The target is large ribosomal subunit protein uL13 from the DPANN group, with the sequence: MKMIIDAKNLILGRLATTVAKSALLGEQVDVVNCENAVLTGNKKNILLRYKIKKERGIHSKGPFIPTSPHMIVKRAIRGMIPYKKEKGKTAFKKIKCYMGIPDEFKDKKIETLPSADISKVPNLRYMTLKEISKRMGVK

The starting design is a 66-residue minibinder: DDEELIDIIQEMFDAFERTGDLEEPERMYAETRKELEDDPDGQEMLDGFFEMLKEFYELLKRLENQ

Structure prediction before any mutation:
Amino acid sequence: MKMIIDAKNLILGRLATTVAKSALLGEQVDVVNCENAVLTGNKKNILLRYKIKKERGIHSKGPFIPTSPHMIVKRAIRGMIPYKKEKGKTAFKKIKCYMGIPDEFKDKKIETLPSADISKVPNLRYMTLKEISKRMGVK
Amino acid sequence: DDEELIDIIQEMFDAFERTGDLEEPERMYAETRKELEDDPDGQEMLDGFFEMLKEFYELLKRLENQ
Repeated sequence: MKMIIDAKNLILGRLATTVAKSALLGEQVDVVNCENAVLTGNKKNILLRYKIKKERGIHSKGPFIPTSPHMIVKRAIRGMIPYKKEKGKTAFKKIKCYMGIPDEFKDKKIETLPSADISKVPNLRYMTLKEISKRMGVK
Repeated sequence: DDEELIDIIQEMFDAFERTGDLEEPERMYAETRKELEDDPDGQEMLDGFFEMLKEFYELLKRLENQ
């Protein structure tokens, strides 16, 4: 069984959990338009930092999230599966992420996830993965 | 089972995305890890997720400094 999901305007975390669950059930999942997925944030971050005692800037080693949008999506999905177990490795191999919509999918049913759509969140601050990638100095 | 843990993980990611901060996710992580004290596989999965969340937090911080 195979699913093709349009990531446009989908909240990254919710997209990733839906894909992870489907892959663990044995489905092959292709995610397209990954550059148009969104990562949200709260405009009150400054006030929360005040409260936190903040010492997270000491991330000693470079943990390197990929900066290409489709790889950002794939990294988020990996974080939600038991990747070190055989079950997780098998599920992860069923997931493919793409920029844009490859020609091979143009005559196929591409689904969206209304529960993950940015319209479901009253918070207005977000960035597309395309914008994030550009700010990190990648194409 | 895996689905219950994934649902909790989604809530942690939602909290991170809502606030842009790790304060609430750290609290949820500690509570969830305690609930998994007899489930080392679950603890390992949760630990891997929280490591990923810290990676995303650092990405957002670097974007704010630009």

The site combines a hydrophobic surface, including target L12, I65, I72, M80 and I132, with the basic residues R14, K21, R75, K85 and K87. The binder meets it with helices 1 and 3, laying nonpolar side chains on that surface and pairing acidic ones with the positive charges. All structures and binding outcomes described here are computed, and none is measured. Each round modifies the best design so far, termed the incumbent.

The first round makes the replacement R18L in binder helix 1, where the arginine shares a backbone hydrogen bond with target N42. The predicted consequence for complex formation is negligible, and the starting design stays. The binder shifts, bringing its L18 against target L124 and its Q66 against target R135, which may offset the lost bond.

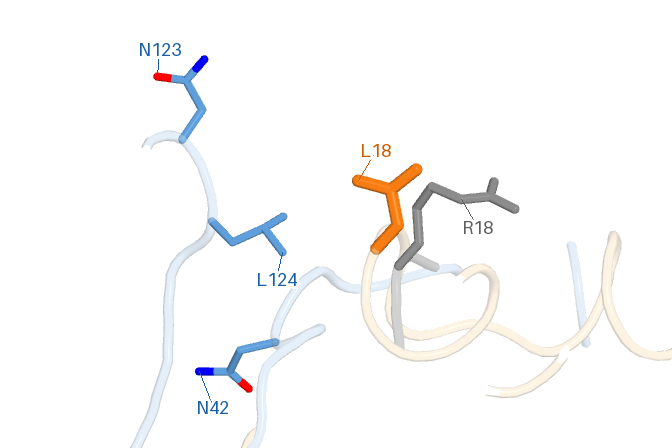
R18L beside target N42, N123 and L124, with the old side chain in gray, the new one in orange and target residues in blue. Only one of the repeated predictions is pictured each time, with dashes for its possible hydrogen bonds; only those that persist from model to model count as bonds in the text.

Round 2 combines E55V and L63T in helix 3. The glutamate forms a salt bridge with target R75, and the leucine rests on target I132 and R135. Together the changes sharply decrease the binder's predicted affinity and are discarded. No reliable bound arrangement emerges, so the loss cannot be traced to particular contacts or to either replacement.

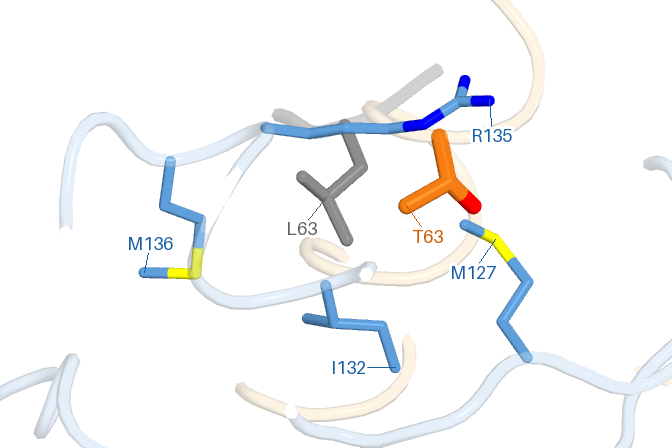
L63T with target M127, I132, R135 and M136.

Round 3 introduces E3L early in helix 1, where the glutamate only grazes target K21. In the modelled complex, the variant binds more favorably than the incumbent and takes its place. The leucine lies against target K21, L24 and L25, suggesting that two leucines and the aliphatic stem of a lysine suit a nonpolar partner better than a carboxylate.

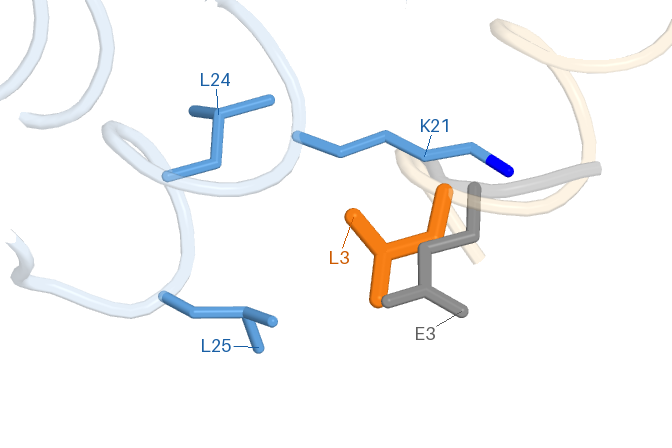
E3L with target K21, L24 and L25.

Round 4 tests E26L in helix 2, at a glutamate that leans on target R56 and forms a salt bridge with it. Predicted binding strength seems level with that of the incumbent, which is retained. The leucine merely brushes target I52, so the salt bridge appears to contribute little overall.

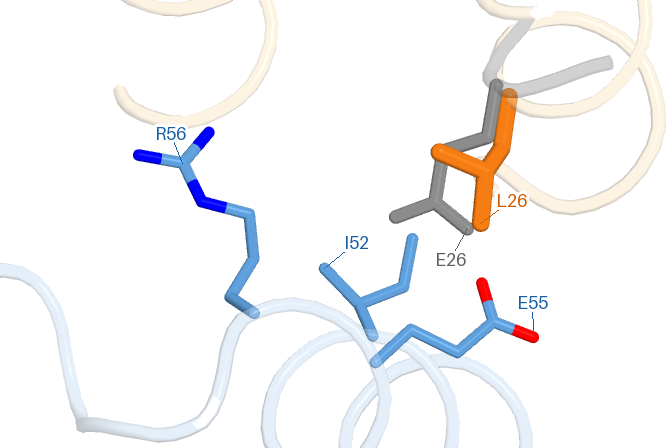
E26L with target I52, E55 and R56.

Round 5 pairs D7E with G20Y. Binder D7 forms a salt bridge with target K21, while G20, in the loop after helix 1, scarcely reaches target N42. The result is predicted to be a far looser binder, with no dependable placement on the target, and is dropped. The loop may need the flexibility of glycine, or the salt bridge the shorter acid, but the two effects cannot be separated.

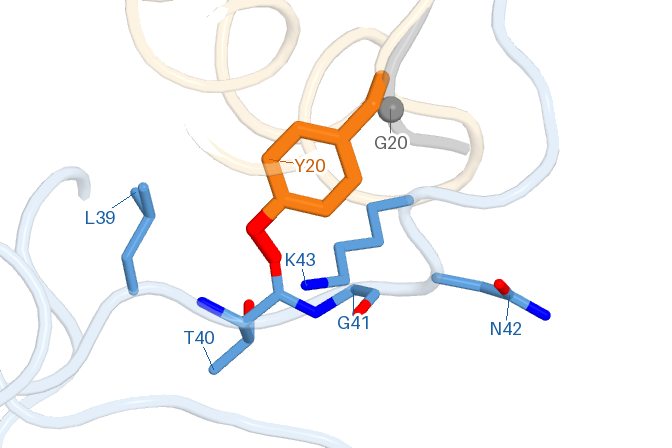
G20Y with the target segment from L39 to K43.

Round 6 makes T19S at the end of helix 1, where the threonine has marginal contact with target N42 and K43. The computed effect on complex formation is a loss, and threonine stays. Serine is similarly peripheral, near target N42 and K44. Elsewhere, binder E58 gains target I58 and binder L59 loses target I65, but the local contacts offer no clear explanation.

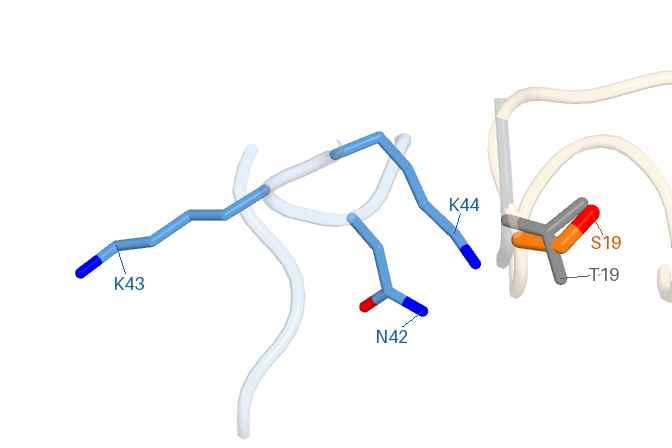
T19S with target N42, K43 and K44.

Round 7 examines E23S, at a helix 2 position with no persistent target contact. The change lowers the binder's expected affinity and is not kept. Serine also finds no steady partner, while binder T19 gains a backbone hydrogen bond to target N42 and binder L3 leaves target L24. Any effect is probably indirect.

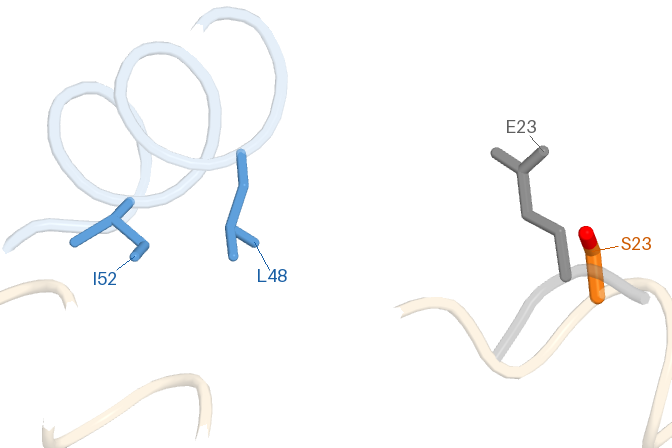
E23S with target L48 and I52.

Round 8 places Q10Y in the middle of helix 1, where glutamine both touches target T17 and hydrogen bonds to it. The variant is modelled as binding less favorably than the incumbent and is set aside. Tyrosine lies against target R14 and T17 without the hydrogen bond, and binder I6 loses contact with T17. A compact polar group seems to serve the threonine hydroxyl better than a large ring does.

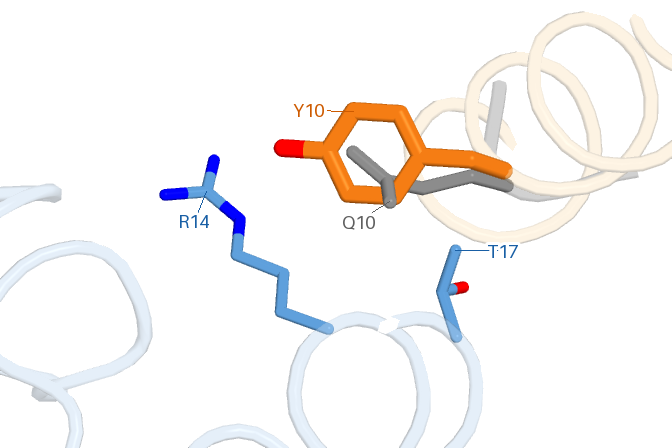
Q10Y with target R14 and T17.

Round 9 makes I9L, at a helix 1 residue resting on target M80. Predicted binding strength is higher than for the incumbent, and I9L is carried forward with E3L. Leucine keeps the same partner, and binder L59 loses target I65, so the contacts alone do not explain the gain. Lacking a branch at the beta carbon, leucine may suit the helix or fit the methionine better.

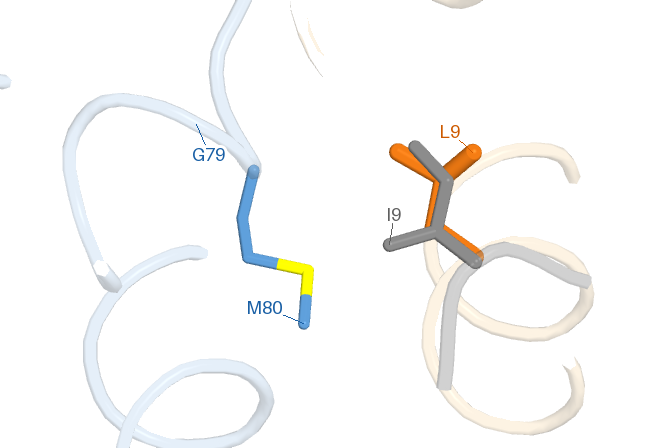
I9L with target G79 and M80.

Round 10 applies T19Y to the binder threonine that skims target N42 and K43. The resulting design is expected to be a looser binder than the incumbent and is rejected. Tyrosine makes only glancing contact with target N42, K43 and I46, while binder L59 regains target I65. Both a smaller and a larger residue thus trail threonine, for reasons the contacts do not reveal.

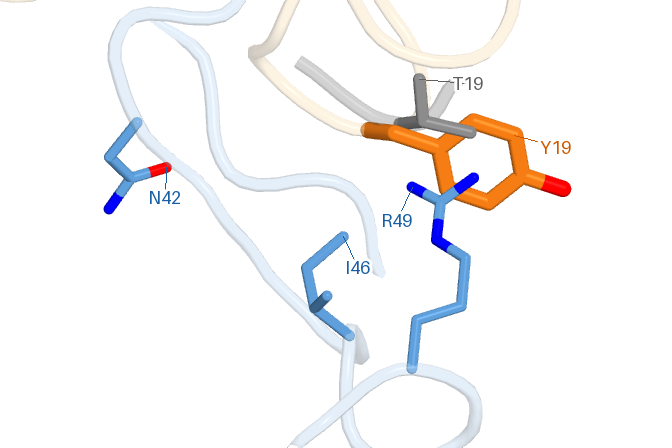
T19Y with target N42, I46 and R49.

Round 11 shortens the binder side chain that hydrogen bonds to target T17, through Q10N. This makes no appreciable difference to predicted complex formation, and glutamine remains. Asparagine preserves both the bond and the packing. Binder E55 and R62 gain target F64 and P63, respectively, while binder I6 and F13 lose target T17 and M80. Read alongside Q10Y, this suggests that a hydrogen-bonding amide matters more than its exact length.

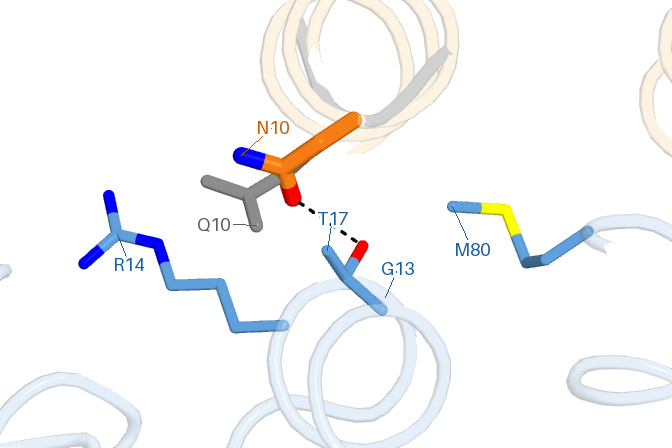
Q10N with target G13, R14, T17 and M80.

Round 12 joins I6Y to Q66N. Binder I6 sits against target T17 and K21, and the terminal Q66 hydrogen bonds to the backbone of target R135. The pair greatly reduces computed affinity and is discarded. Tyrosine contacts target K21, L24 and M80 and bonds to the M80 backbone, but binder L3 loses all its packing on K21, L24 and L25, and binder N66 has no stable partner. The ring may crowd L3 off its patch, although the lost terminal bond could also contribute.

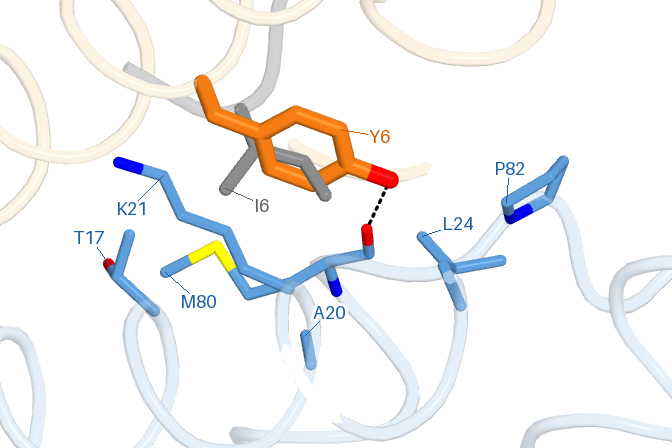
I6Y with target T17, K21, L24 and M80 among its neighbors.

Round 13 changes the same isoleucine, beside target T17 and K21, with I6T, and adds R62V at a helix 3 arginine that hardly meets target F64 and M136. In the modelled complex, this variant binds less favorably, so the incumbent stands. Threonine retains only target K21, valine reaches target P63, and binder F13 loses target M80. Reduced nonpolar coverage at position 6 is a plausible cause, though neither replacement is tested alone.

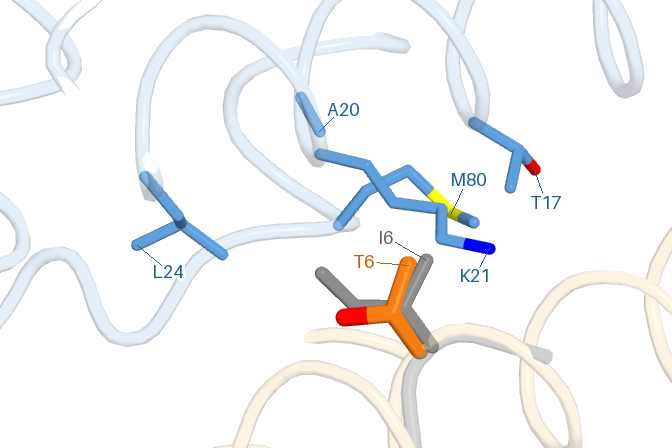
I6T with target T17, A20, K21, L24 and M80.

Round 14 introduces L63W near the end of helix 3, where leucine contacts target I132 and R135. Computed binding strength seems lower than for the incumbent, and leucine is kept. Tryptophan reaches target G41, Y126, M127 and R135, and binder L59 and V60 gain target I65 and L39. However, the contact of position 63 with I132 disappears, as does a hydrogen bond from binder E17 to the backbone of target G13. The broader packing apparently fails to repay these losses.

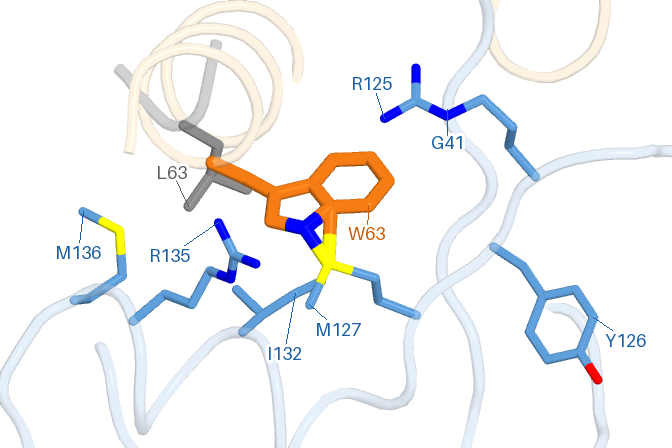
L63W amid target residues including G41, Y126, M127, I132 and R135.

Round 15 alters adjacent helix 3 residues with K61Q and R62F. The lysine lies close to the like charge of target K43, and the arginine has only faint contact with target F64 and M136. The product is predicted to be a tighter binder and becomes the incumbent. Glutamine settles against target R49, and phenylalanine against target P63 and M136. Relief of charge repulsion and added hydrophobic burial are both plausible, but their shares are unknown.

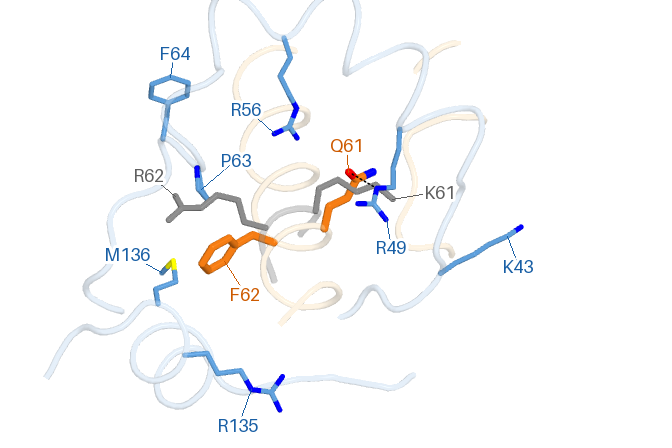
K61Q and R62F amid target residues including K43, R49, P63, F64 and M136.

Round 16 makes F56I in helix 3, where the ring is surrounded by target L12, L39, I65, I72 and A76. The predicted consequence is a loss in complex formation, and phenylalanine stays. Isoleucine holds only L39, although binder M52 and L63 pick up target A76 and M136. The smaller, branched side chain probably cannot span this hydrophobic pocket.

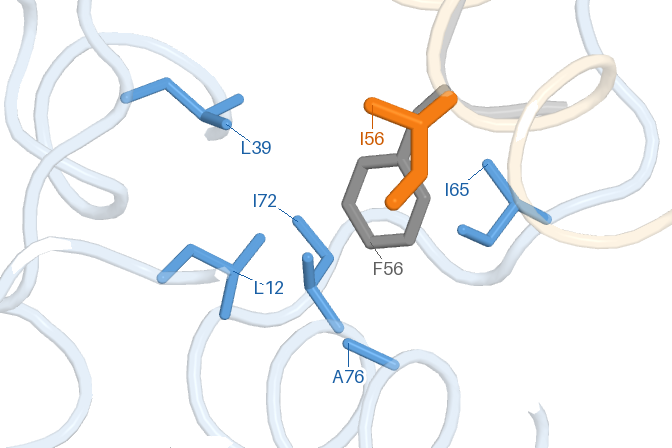
F56I with target L12, L39, I65, I72 and A76.

Round 17 couples E17D with L63E. Binder E17 touches target L39 and makes backbone-mediated hydrogen bonds with G13, T40 and G41, while binder L63 covers target I132 and R135. These changes severely decrease predicted affinity and are dropped. The binder moves: its D17 packs against and bonds to target T40 and makes a backbone hydrogen bond with target N123, while its E63 meets target I46. Binder F49 and F62 lose target G79 and P63. Shortening one anchor and charging another may each help to dislodge the original arrangement.

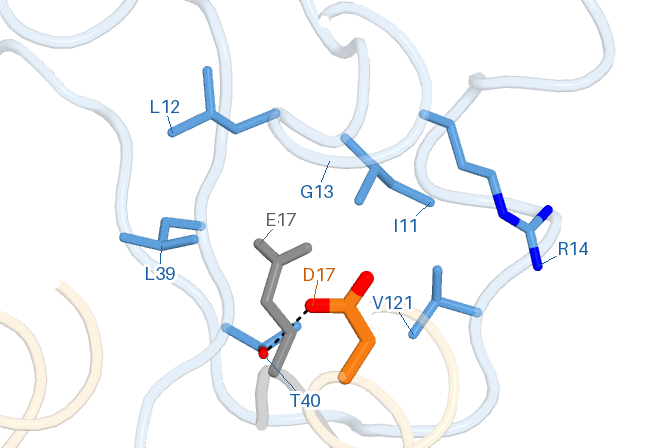
E17D amid target residues including G13, R14, L39 and T40.

Round 18 combines E23V, at the helix 2 position lacking a steady partner, with L59M, at a helix 3 leucine against target I65, I132 and M136. The variant is modelled as binding about as favorably as the incumbent, which is retained. Valine remains unengaged, methionine exchanges target I65 for P63 while keeping the other two, and binder L63 gains target M136. Position 59 seems to accept a similar nonpolar residue, unless the two replacements offset each other.

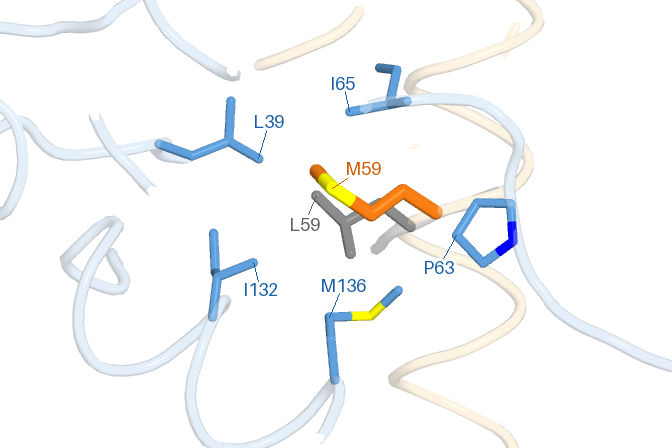
L59M with target L39, P63, I65, I132 and M136.

The best design overall is that of round 15, which carries E3L, I9L, K61Q and R62F. It has a confidently modelled interface and is predicted to bind far better than the starting design. Its sequence is: DDLELIDILQEMFDAFERTGDLEEPERMYAETRKELEDDPDGQEMLDGFFEMLKEFYELVQFLENQ

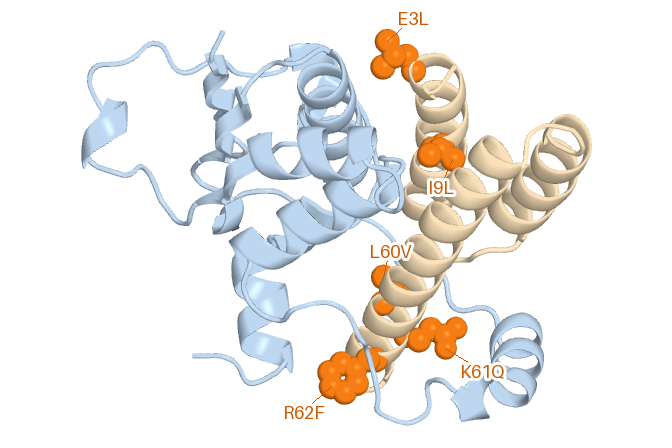
The final complex, with the target in pale blue, the binder in pale orange and the side chains introduced by E3L, I9L, K61Q and R62F as orange spheres.

Against this target, the predictions favor a broad nonpolar face built from closely fitting side chains. On binder helix 1, this means leucine at position 3 for target L24 and L25, isoleucine at 6, and leucine at 9 joining F13 on target M80. On helix 3, it means phenylalanine in the pocket at 56, leucine or perhaps methionine at 59, and leucine at 63 against target I132. Neutral Q61 and aromatic F62 are favored as a pair over two basic residues. Binder M45, F49 and M52 complete the face, although they, like F13, are never varied.

Around this face, the favored design keeps an amide at position 10 for target T17 and a glutamate at 17 that reaches the target backbone. Its acidic D2, D7, D14 and E55 meet target K87, K21, R14 and R75, respectively, and its D41 and E44 share target K85, though none of these salt bridges is tested in isolation. The predictions argue against shrinking F56, placing large rings at 10 or 63, replacing T19 with serine or tyrosine, and putting serine at 23. Paired replacements suggest, less firmly, avoiding polar residues at 63, size changes at 6 or 17, a bulky residue at 20, and positive charge near target K43.